The target is an OsmC family protein from the bacterium Lapidilactobacillus, possibly one domain of it; the family is known for proteins that help bacteria cope with oxidative stress.

Target sequence: METLTFNQTANGLQNTQTETWTFKRGVGYAPVQALVSATAVCESYVYQEILTNSKINYTFEKTVVSYEREETGHVNPIKSMSVTFYLKGVPAEKQGLATRALRLVQANCPVSQSLNPNIQISETIIFDD

The site combines a helix (A92 to R103), a strand (Q120 to F127) and the loops beside them (G89 to P91, D128 and D129). It offers nonpolar patches such as I125 and F127, and charged residues such as E93, R100 and R103.

The binder is a nanobody, numbered sequentially along the chain shown. Its CDR3 already lies along the target's strand, pairing backbone to backbone with E123, I125 and F127.

Starting nanobody, the first template: QVQLQESGGGLVQAGGSLRLSCAASGSSFSSYGLGWYRQAPGKEREFVAGILGDESTLYADSVKGRFTISRDNAKNTVYLQMNSLKPEDTAVYYCAVIREFTVTNGLIEMGKAKYWGQGTQVTVSS

Predicted starting complex, target first:
């Protein structure tokens, strides 16, 4: 299992593990990591749009994504992804709505919708107050 | 820091009922998702029921229809009404603060608990 972390900054979500936008070995993204990163960031933007449109107050802290690859065969494609959103400041009376809104993320994310449907994707909200 | 204190456990015959209470102290009781977990001898702790700040509820399949979770924010207390008790319900019941929720295939699940109470024993005799 590998994990990528994207902190919310003034310049958008930023990966904590790589310094550059490159596919050079040891410097930037491995191709699988780039696919996982695009998925996690797209879902983050979609979720935030849903929350904002639902008039739910929040501060977005970070996104963490973990993924597993198939262990059989020689290609080892992505088997699953777990995308976790860390939020602060969601009012208690809105936390149920924010949690249920996770159900809307995949269907509204172009990147997630472009993936092989066999890839299991789950979304988690953490109220990190 | 949140402190949680369970009460209401005891010995009861199969088919009977118990009501567990969990008193919370510390900041912002109404801000927490709260839940009940249980641990039977020789088993891992398992989710039983949870309640969010908007009072929406979630239940493990094994207790659905028999147990009811509720909260009273004025008293900083969460309750678990347990009806139609079975010997398999015998366990130590723990109150917990829950801040993590996952959706997989449209189903909502409770994640890891953050703070735990000390537990209350429930024993259901056959």
């Amino acid at each position: 299992m590998e994990t990528l972390t994207f902190n919310q900054t003034a310049n958008g979500l930023q990966n904590t593990q790589t310094e550059t936008w490159t596919f050079k070995r040891g410097v930037g993204y491995a191709p699988v990591q780039a696919l996982v990163s695009a998925t996690a960031v797209c879902e983050s933007y979609v979720y935030q749009e849903i929350l904002t449109n639902s008039k739910i107050n929040y501060t977005f802290e970070k996104t963490v994504v973990s993924y597993e690859r198939e262990e059989t065969g020689h290609v080892n494609p992505i088997k699953s992804m777990s995308v976790t959103f860390y939020l602060k400041g969601v009012p208690a009376e809105k936390q149920g709505l924010a949690t249920r809104a996770l159900r809307l993320v995949q269907a509204n994310c172009p990147v997630s919708q472009s993936l092989n449907p066999n890839i299991q994707i789950s979304e988690t909200i953490i109220f990190d107050d | 820091q949140v402190q949680l204190q369970e009460s209401g456990g005891g010995l009861v015959q199969a088919g009977g009922s118990l009501r567990l209470s969990c008193a919370a102290s510390g900041s912002s009781f109404s801000s927490y998702g709260l839940g009940w977990y249980r641990q039977a001898p020789g088993k891992e702790r398992e989710f039983v029921a949870g309640i969010l700040g908007d009072e929406s509820t979630l239940y493990a399949d094994s207790v659905k229809g028999r147990f009811t979770i509720s909260r009273d924010n004025a008293k900083n207390t969460v309750y678990l009404q347990m009806n139609s008790l079975k010997p398999e319900d015998t366990a130590v019941y723990y109150c917990a603060v829950i801040r993590e929720f996952t959706v997989t295939n449209g189903l909502i699940e409770m994640g890891k608990a953050k703070y735990w109470g000390q537990g209350t024993q429930v024993t259901v005799s056959s």

Structures and outcomes alike are computed, not measured: each binding change reflects how a structure prediction model rates that variant's interface.

## Step 1: S31T, G33S, S56Y

In CDR1, the backbone of S31 hydrogen bonds to the target's Q95, while G33 has no steady contact. In CDR2, S56 only grazes G96 and R100. Are these three mutations together a favourable change for binding the target?

Yes, favourable, by the model's prediction, and all three enter the template. T31 now rests against A92, S33 lightly meets Q95, and Y56 lies against R100. The likely gain is surface: tyrosine offers a broad aromatic ring where serine offers little.

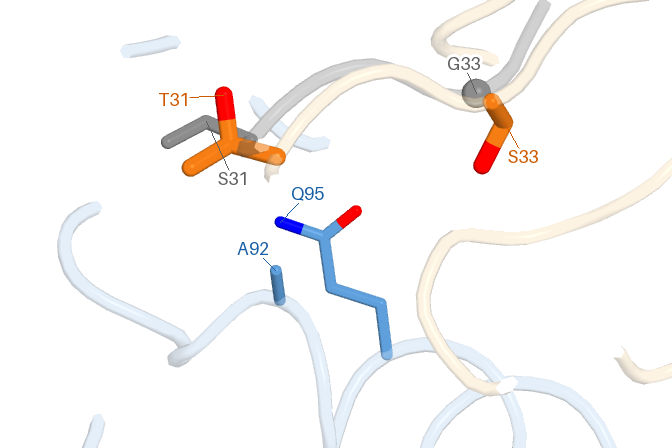
S31T and G33S near the target's A92 and Q95, with the old side chains in gray, the new ones in orange and the target's residues in blue. Throughout, dashed lines are the polar contacts of just the one model drawn; the text follows the consensus of the predictions, so the two can differ.

## Step 2: T104Y, N105Y, I108L

All three positions are in CDR3. T104 sits against the target's Q120, N105 just reaches it, and I108 nestles against T99, R100 and R103. Does the variant hold on to the target more tightly?

Seemingly not; its predicted grip loosens greatly, and the template stays as it was. The model gives no reliable placement, so there are no new contacts to read. Two bulky tyrosines side by side may simply be too large here.

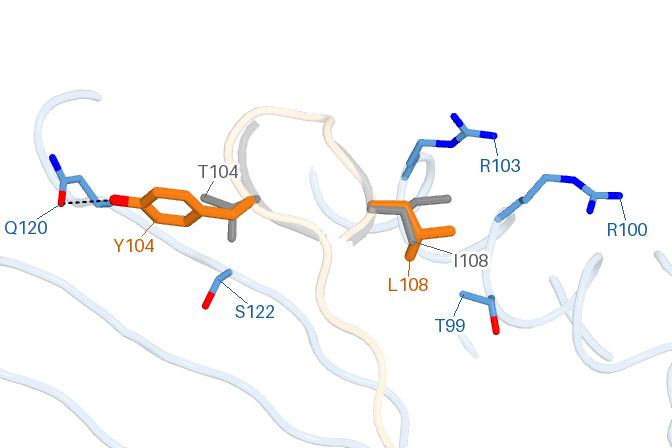
T104Y and I108L, with the target's T99, R100, R103, Q120 and S122.

## Step 3: T104S, G106H

Now T104, still against Q120, is trimmed rather than enlarged. Nearby, the backbone of G106 hydrogen bonds to the target's R103. What's the binding verdict on this pair?

Unfavorable: weaker binding is predicted, and the template is unchanged. S104 loses Q120 and only brushes S122, while H106 keeps the backbone bond to R103. Serine lacks threonine's methyl group, which may cost some contact, though the histidine could share the blame.

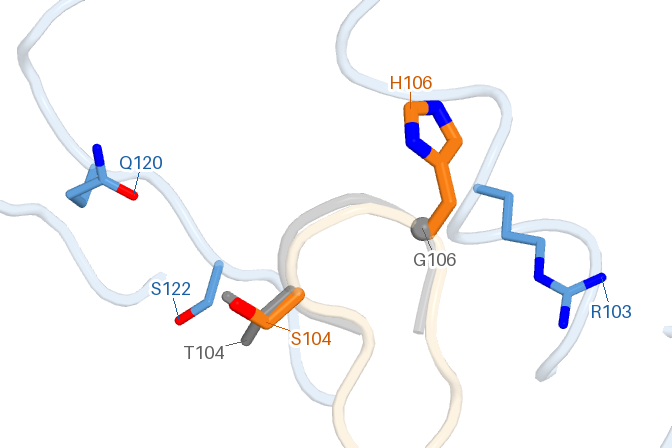
T104S and G106H, with the target's R103, Q120 and S122.

## Step 4: S30N, Y56N

S30 in CDR1 makes slight contact with A92, and Y56 in CDR2 lies against R100. What is the expected effect of turning both into asparagine?

The pair is expected to diminish binding, so the template keeps S30 and Y56. N30 touches A92 as lightly as before, but N56 has only a faint contact with R100. Asparagine has no aromatic ring to spread over the arginine, which probably matters.

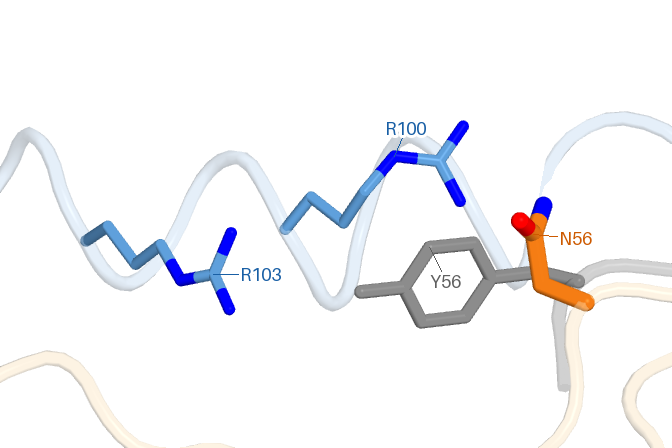
Y56N, with the target's R100 and R103.

## Step 5: T31L, R99S, N105G

T31 rests against A92. R99, in CDR3, pairs backbone to backbone with F127, and its side chain also hydrogen bonds to F127's backbone. N105 only grazes Q120. If these mutations were made, would binding to the target suffer?

No, binding is predicted to improve, and all three join the template. L31 reaches G89 and D129, and its backbone bonds to Q95. S99 keeps the backbone pairing and touches F127, while G105 has no steady contact. Around them, S30 pairs with A92 through the backbone, Y32 meets D129, and S33's side chain hydrogen bonds to Q95. Leucine's larger nonpolar surface may help CDR1 settle, but no variant separates the three.

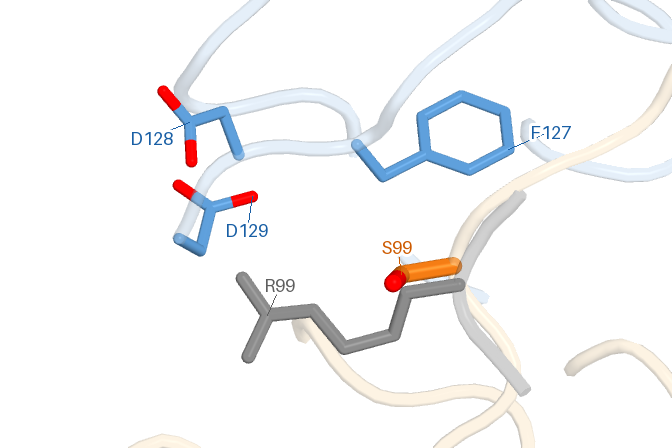
R99S, with the target's F127, D128 and D129.

## Step 6: L31S, S33N, G53S

L31 and S33 hold the contacts just described. G53, in CDR2, pairs backbone to backbone with A92. Would these mutations likely compromise the hold of the binder on the target?

Yes, a large loss of binding is predicted, and the template stands. S31 falls back to A92, N33 only brushes Q95, and S53 lightly touches A92, E93 and G96 without the backbone pairing. S30's pairing with A92, Y32's contact with D129 and L52's contact with Q95 vanish too. Small, polar serine probably cannot replace leucine's nonpolar surface.

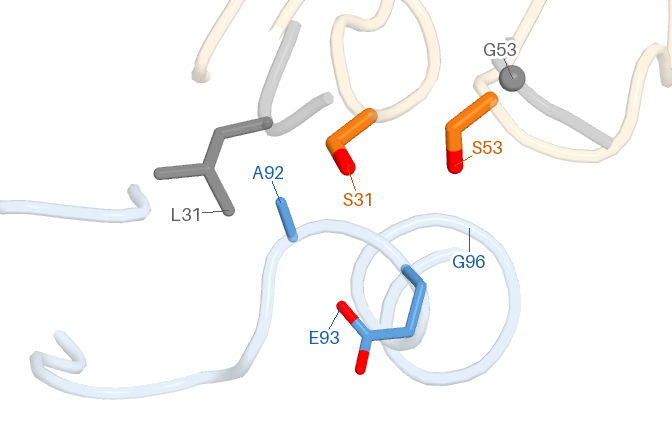
L31S and G53S near the target's A92, E93 and G96, with the old binder laid onto the new pose.

## Step 7: S30Y, G105N

S30 pairs with A92 through its backbone, with P91 close by. G105 has no steady contact. Is this a favourable change for binding the target?

Yes, favourable, the model predicts, and both mutations are carried forward. Y30 keeps the pairing with A92 and adds contact with P91. N105 grazes Q120, while T104's contact with S122 thins. An aromatic ring against a proline is a comfortable nonpolar match, a plausible reason for the gain.

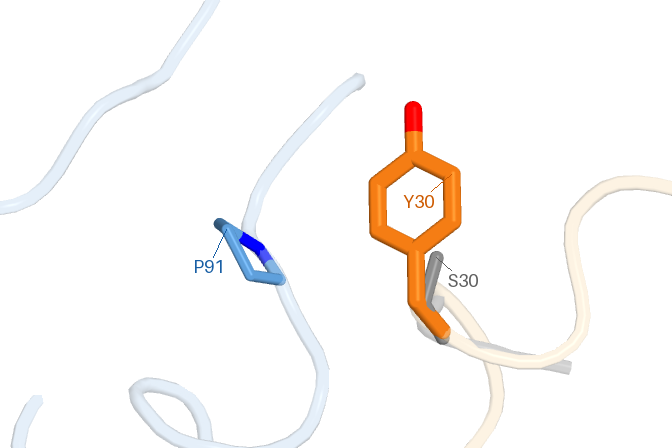
S30Y, with the target's P91.

## Step 8: L31T, G53S

L31 touches G89 and D129, with its backbone bonded to Q95; G53 pairs with A92. Does the variant with both mutations hold on more tightly?

Seemingly not; its predicted grip loosens, and the template stays. Yet there are new contacts: T31 meets E93, S53's side chain hydrogen bonds to the backbones of A92 and G96, and D54 forms a salt bridge with R100. Against that, Y30 loses its pairing with A92, Y32 loses D129, and S33 loses Q95. The contacts alone do not settle the balance, but threonine's smaller nonpolar surface may contribute.

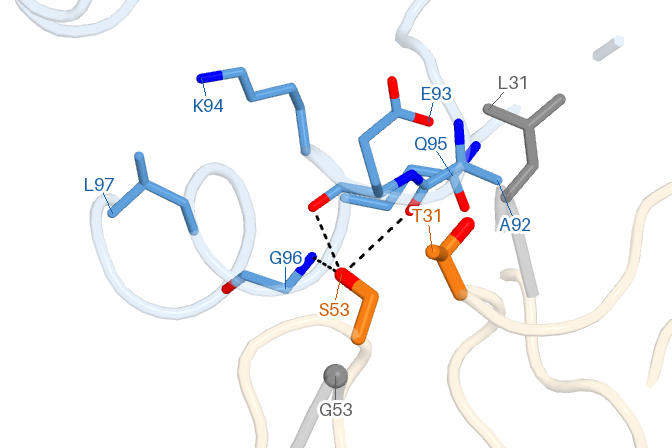
L31T and G53S near the target's A92, E93, K94, Q95, G96 and L97, with the old binder laid onto the new pose.

## Step 9: Y32R, S33Q, F101G

Y32 sits against D129 and S33 hydrogen bonds to Q95. F101, in CDR3, lies among T99, I125 and F127 and pairs with I125 through its backbone. What's the binding verdict?

Unfavorable: much weaker binding is predicted, and the template is kept. No dependable pose emerges, so the new contacts are unknown. Glycine has no side chain to fill the phenylalanine's place, a likely part of the loss.

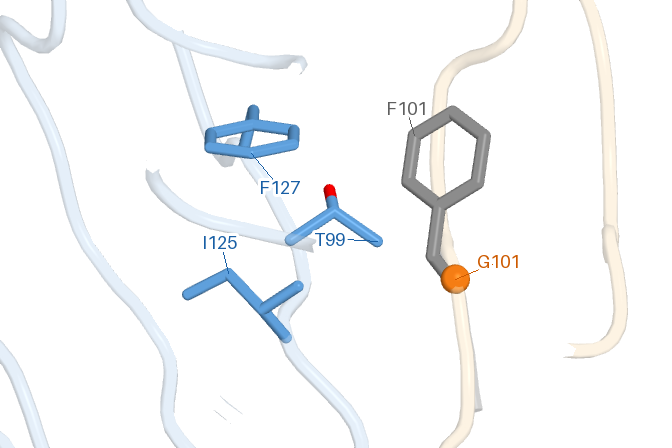
F101G, with the target's T99, I125 and F127.

## Step 10: I98H, V103Y, N105Q

In CDR3, I98 grazes Q95 and N105 grazes Q120. V103 does more, resting against L102 and R103 and pairing with E123 through its backbone. What is the expected effect of changing all three?

They are expected to diminish binding severely, so the template is unchanged. The model cannot place this variant reliably. Tyrosine is much bulkier than valine and may not fit where V103 sits.

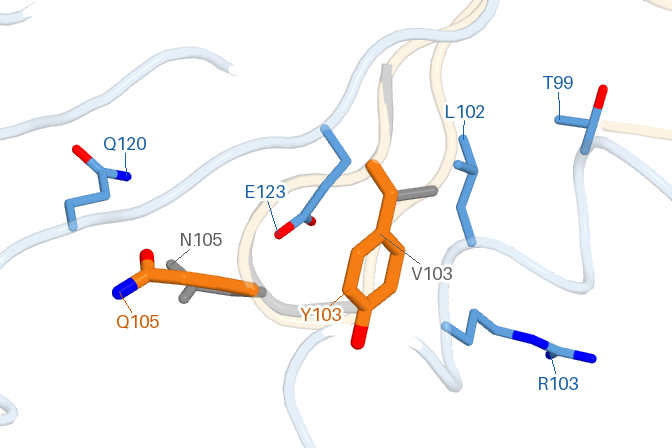
V103Y and N105Q, with the target's T99, L102, R103, Q120 and E123.

## Step 11: F101Y, T104I, K114G

F101 keeps its place among T99, I125 and F127, and T104 lightly touches S122. K114, late in CDR3, hydrogen bonds through its side chain to D129's backbone. Would binding suffer from these mutations?

Yes, binding is predicted to suffer badly, and the template remains. Y101 retains all of F101's contacts and I104 sits more fully against S122, but G114 touches nothing steadily. G53's pairing with A92 and Y56's contacts with G96 and R100 also go. Glycine has no side chain with which to make K114's bond, which may explain part of the drop.

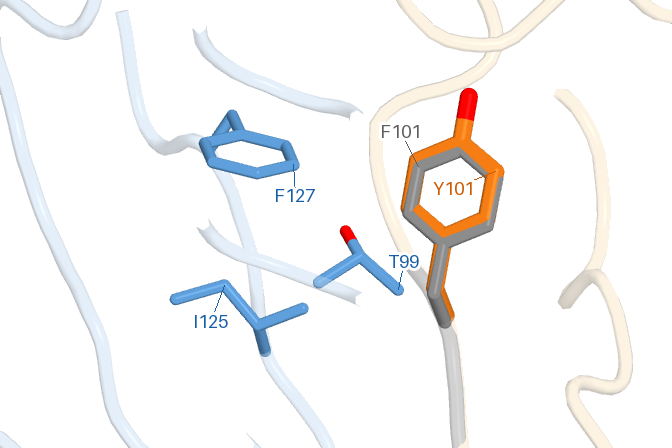
F101Y, with the target's T99, I125 and F127.

## Step 12: S33G, G53K, T102S

S33 hydrogen bonds to Q95, G53 pairs with A92, and T102 in CDR3 hydrogen bonds to T124. Would this trio compromise the binder's hold?

Yes, very likely, by the model's estimate, and the template stays put. Again no trustworthy pose is available. Lysine puts a long, charged chain where glycine had none, which may be hard to accommodate.

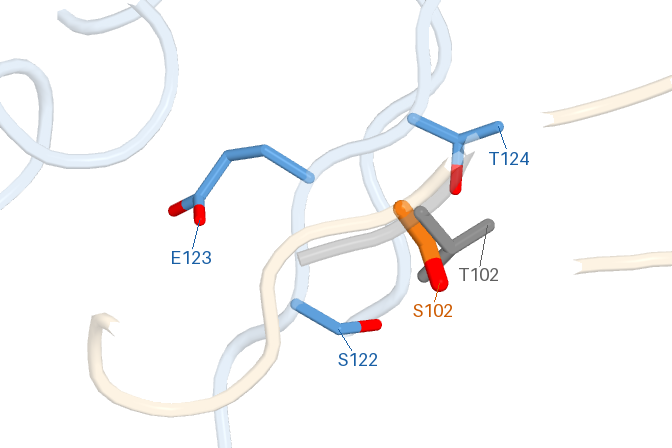
T102S, with the target's S122, E123 and T124.

## Step 13: L52Y, E55R, K114Y

L52, in CDR2, rests against Q95 and G96. Its neighbour E55 has no steady contact, and K114 bonds to D129's backbone. Is this a favourable change?

No, it is predicted to be strongly unfavourable, and the template is retained. The variant's placement is too uncertain to interpret. Tyrosine is larger than leucine and may crowd the space beside Q95 and G96.

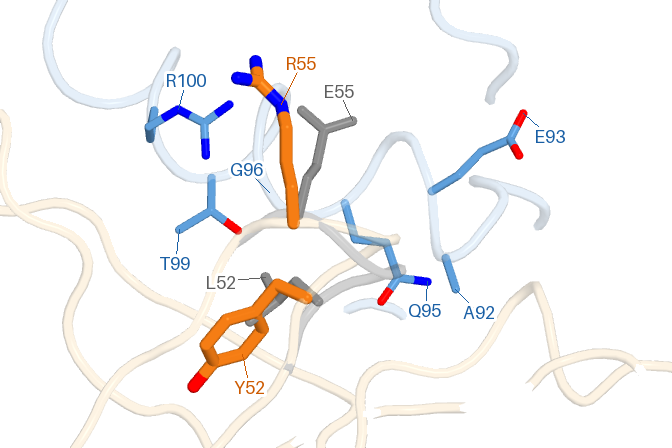
L52Y and E55R near the target's A92, E93, Q95, G96, T99 and R100, with the variant laid onto the earlier design's pose.

## Step 14: L31S, F101N, N105R

L31 touches G89 and D129, F101 sits among T99, I125 and F127, and N105 grazes Q120. Does this variant grip more tightly?

Seemingly not; its predicted grip loosens greatly, and the template is untouched. No firm pose is offered. Polar asparagine is a poor match for the nonpolar side chains of I125 and F127, which probably hurts.

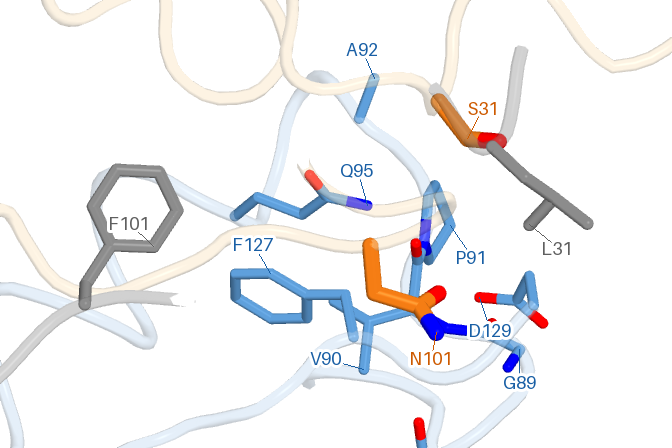
F101N and L31S near the target's L87, G89, V90, P91, A92, Q95, F127 and D129, with the variant laid onto the earlier design's pose.

## Step 15: L31S, E100Q

L31 is as before, and E100 in CDR3 sits against T124 and I126. What's the binding verdict on this pair?

Unfavorable: much weaker binding is predicted, so L31 and E100 stay in the template. Q100 keeps both contacts, but S31 only skims A92 and Q95. Y30 and G53 lose their pairings with A92, and Y32 leaves D129. D54 gains contact with E93 and a salt bridge with R100, evidently too little to compensate. The loss of leucine's nonpolar surface is the likelier cause.

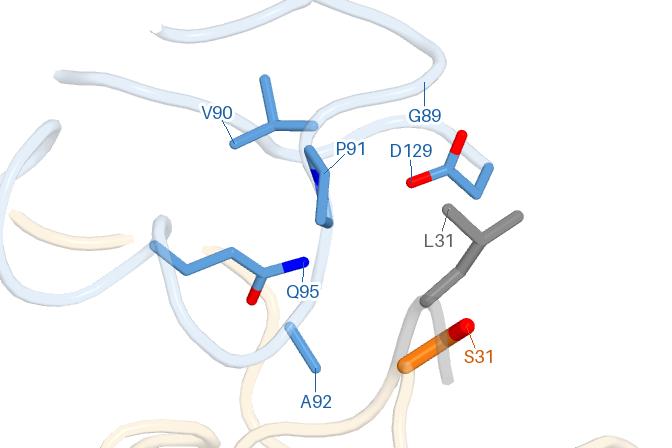
L31S, with the target's G89, V90, P91, A92, Q95 and D129.

## Step 16: Y32E, G53A, T104L

Y32 rests against D129, G53 pairs with A92, and T104 lightly touches S122. What is the expected effect of this set?

It is expected to diminish binding greatly, and the template is not replaced. With no reliable pose, the contacts cannot explain why. One plausible problem is charge: E32 would bring a negative side chain toward the negative D129.

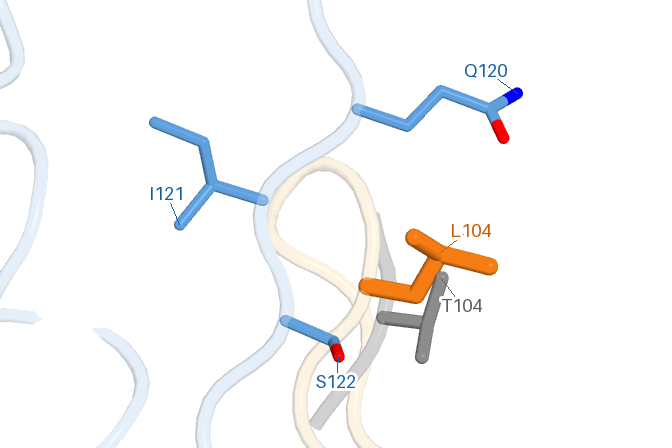
T104L, with the target's Q120, I121 and S122.

## The best design

The overall best is the template formed in step 7, predicted to bind far better than the start. It differs by S30Y, S31L, G33S, S56Y and R99S; N105 is back to its original residue.

Best design: QVQLQESGGGLVQAGGSLRLSCAASGSSFYLYSLGWYRQAPGKEREFVAGILGDEYTLYADSVKGRFTISRDNAKNTVYLQMNSLKPEDTAVYYCAVISEFTVTNGLIEMGKAKYWGQGTQVTVSS

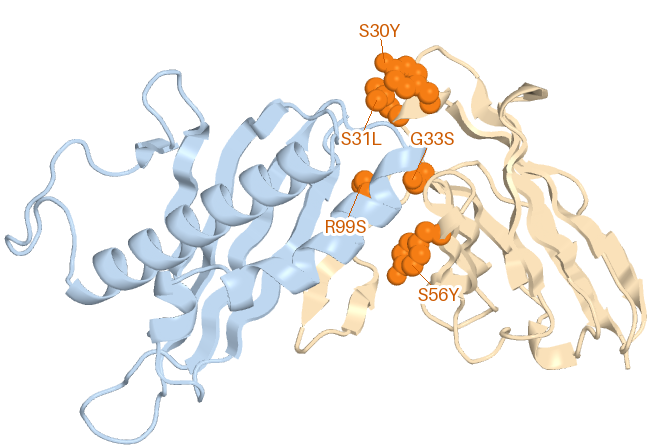
The whole final complex, with the target in pale blue, the binder in pale orange, and the side chains that differ from the start as orange spheres.

## What this target wants from a binder

The predictions favor a CDR1 with nonpolar reach: tyrosine at 30 against P91, and leucine at 31 near G89 and D129. Serine or threonine in place of L31 accompanies a loss every time, though never alone. Keep Y32 beside D129, and a small hydrogen-bonding serine at 33 for Q95.

In CDR2, they favor leucine at 52, glycine at 53 and a broad aromatic at 56 against R100. Serine, lysine and alanine at 53 all appear in weaker variants, again alongside other mutations.

In CDR3, preserve the backbone pairing with the strand, and keep F101 among T99, I125 and F127. Glycine and asparagine there look poor; tyrosine keeps the contacts, so its verdict is unclear. V103, T104, I108 and K114 are also best left alone, since every set that changes them is predicted to do worse. Position 105 touches little, and both glycine and asparagine appear in improved designs.

Above all, avoid trading nonpolar surface for small polar side chains in CDR1, and avoid bulk where a small residue fits closely. Most mutations were tested in groups, so treat each single-residue lesson as a lead, not a proof.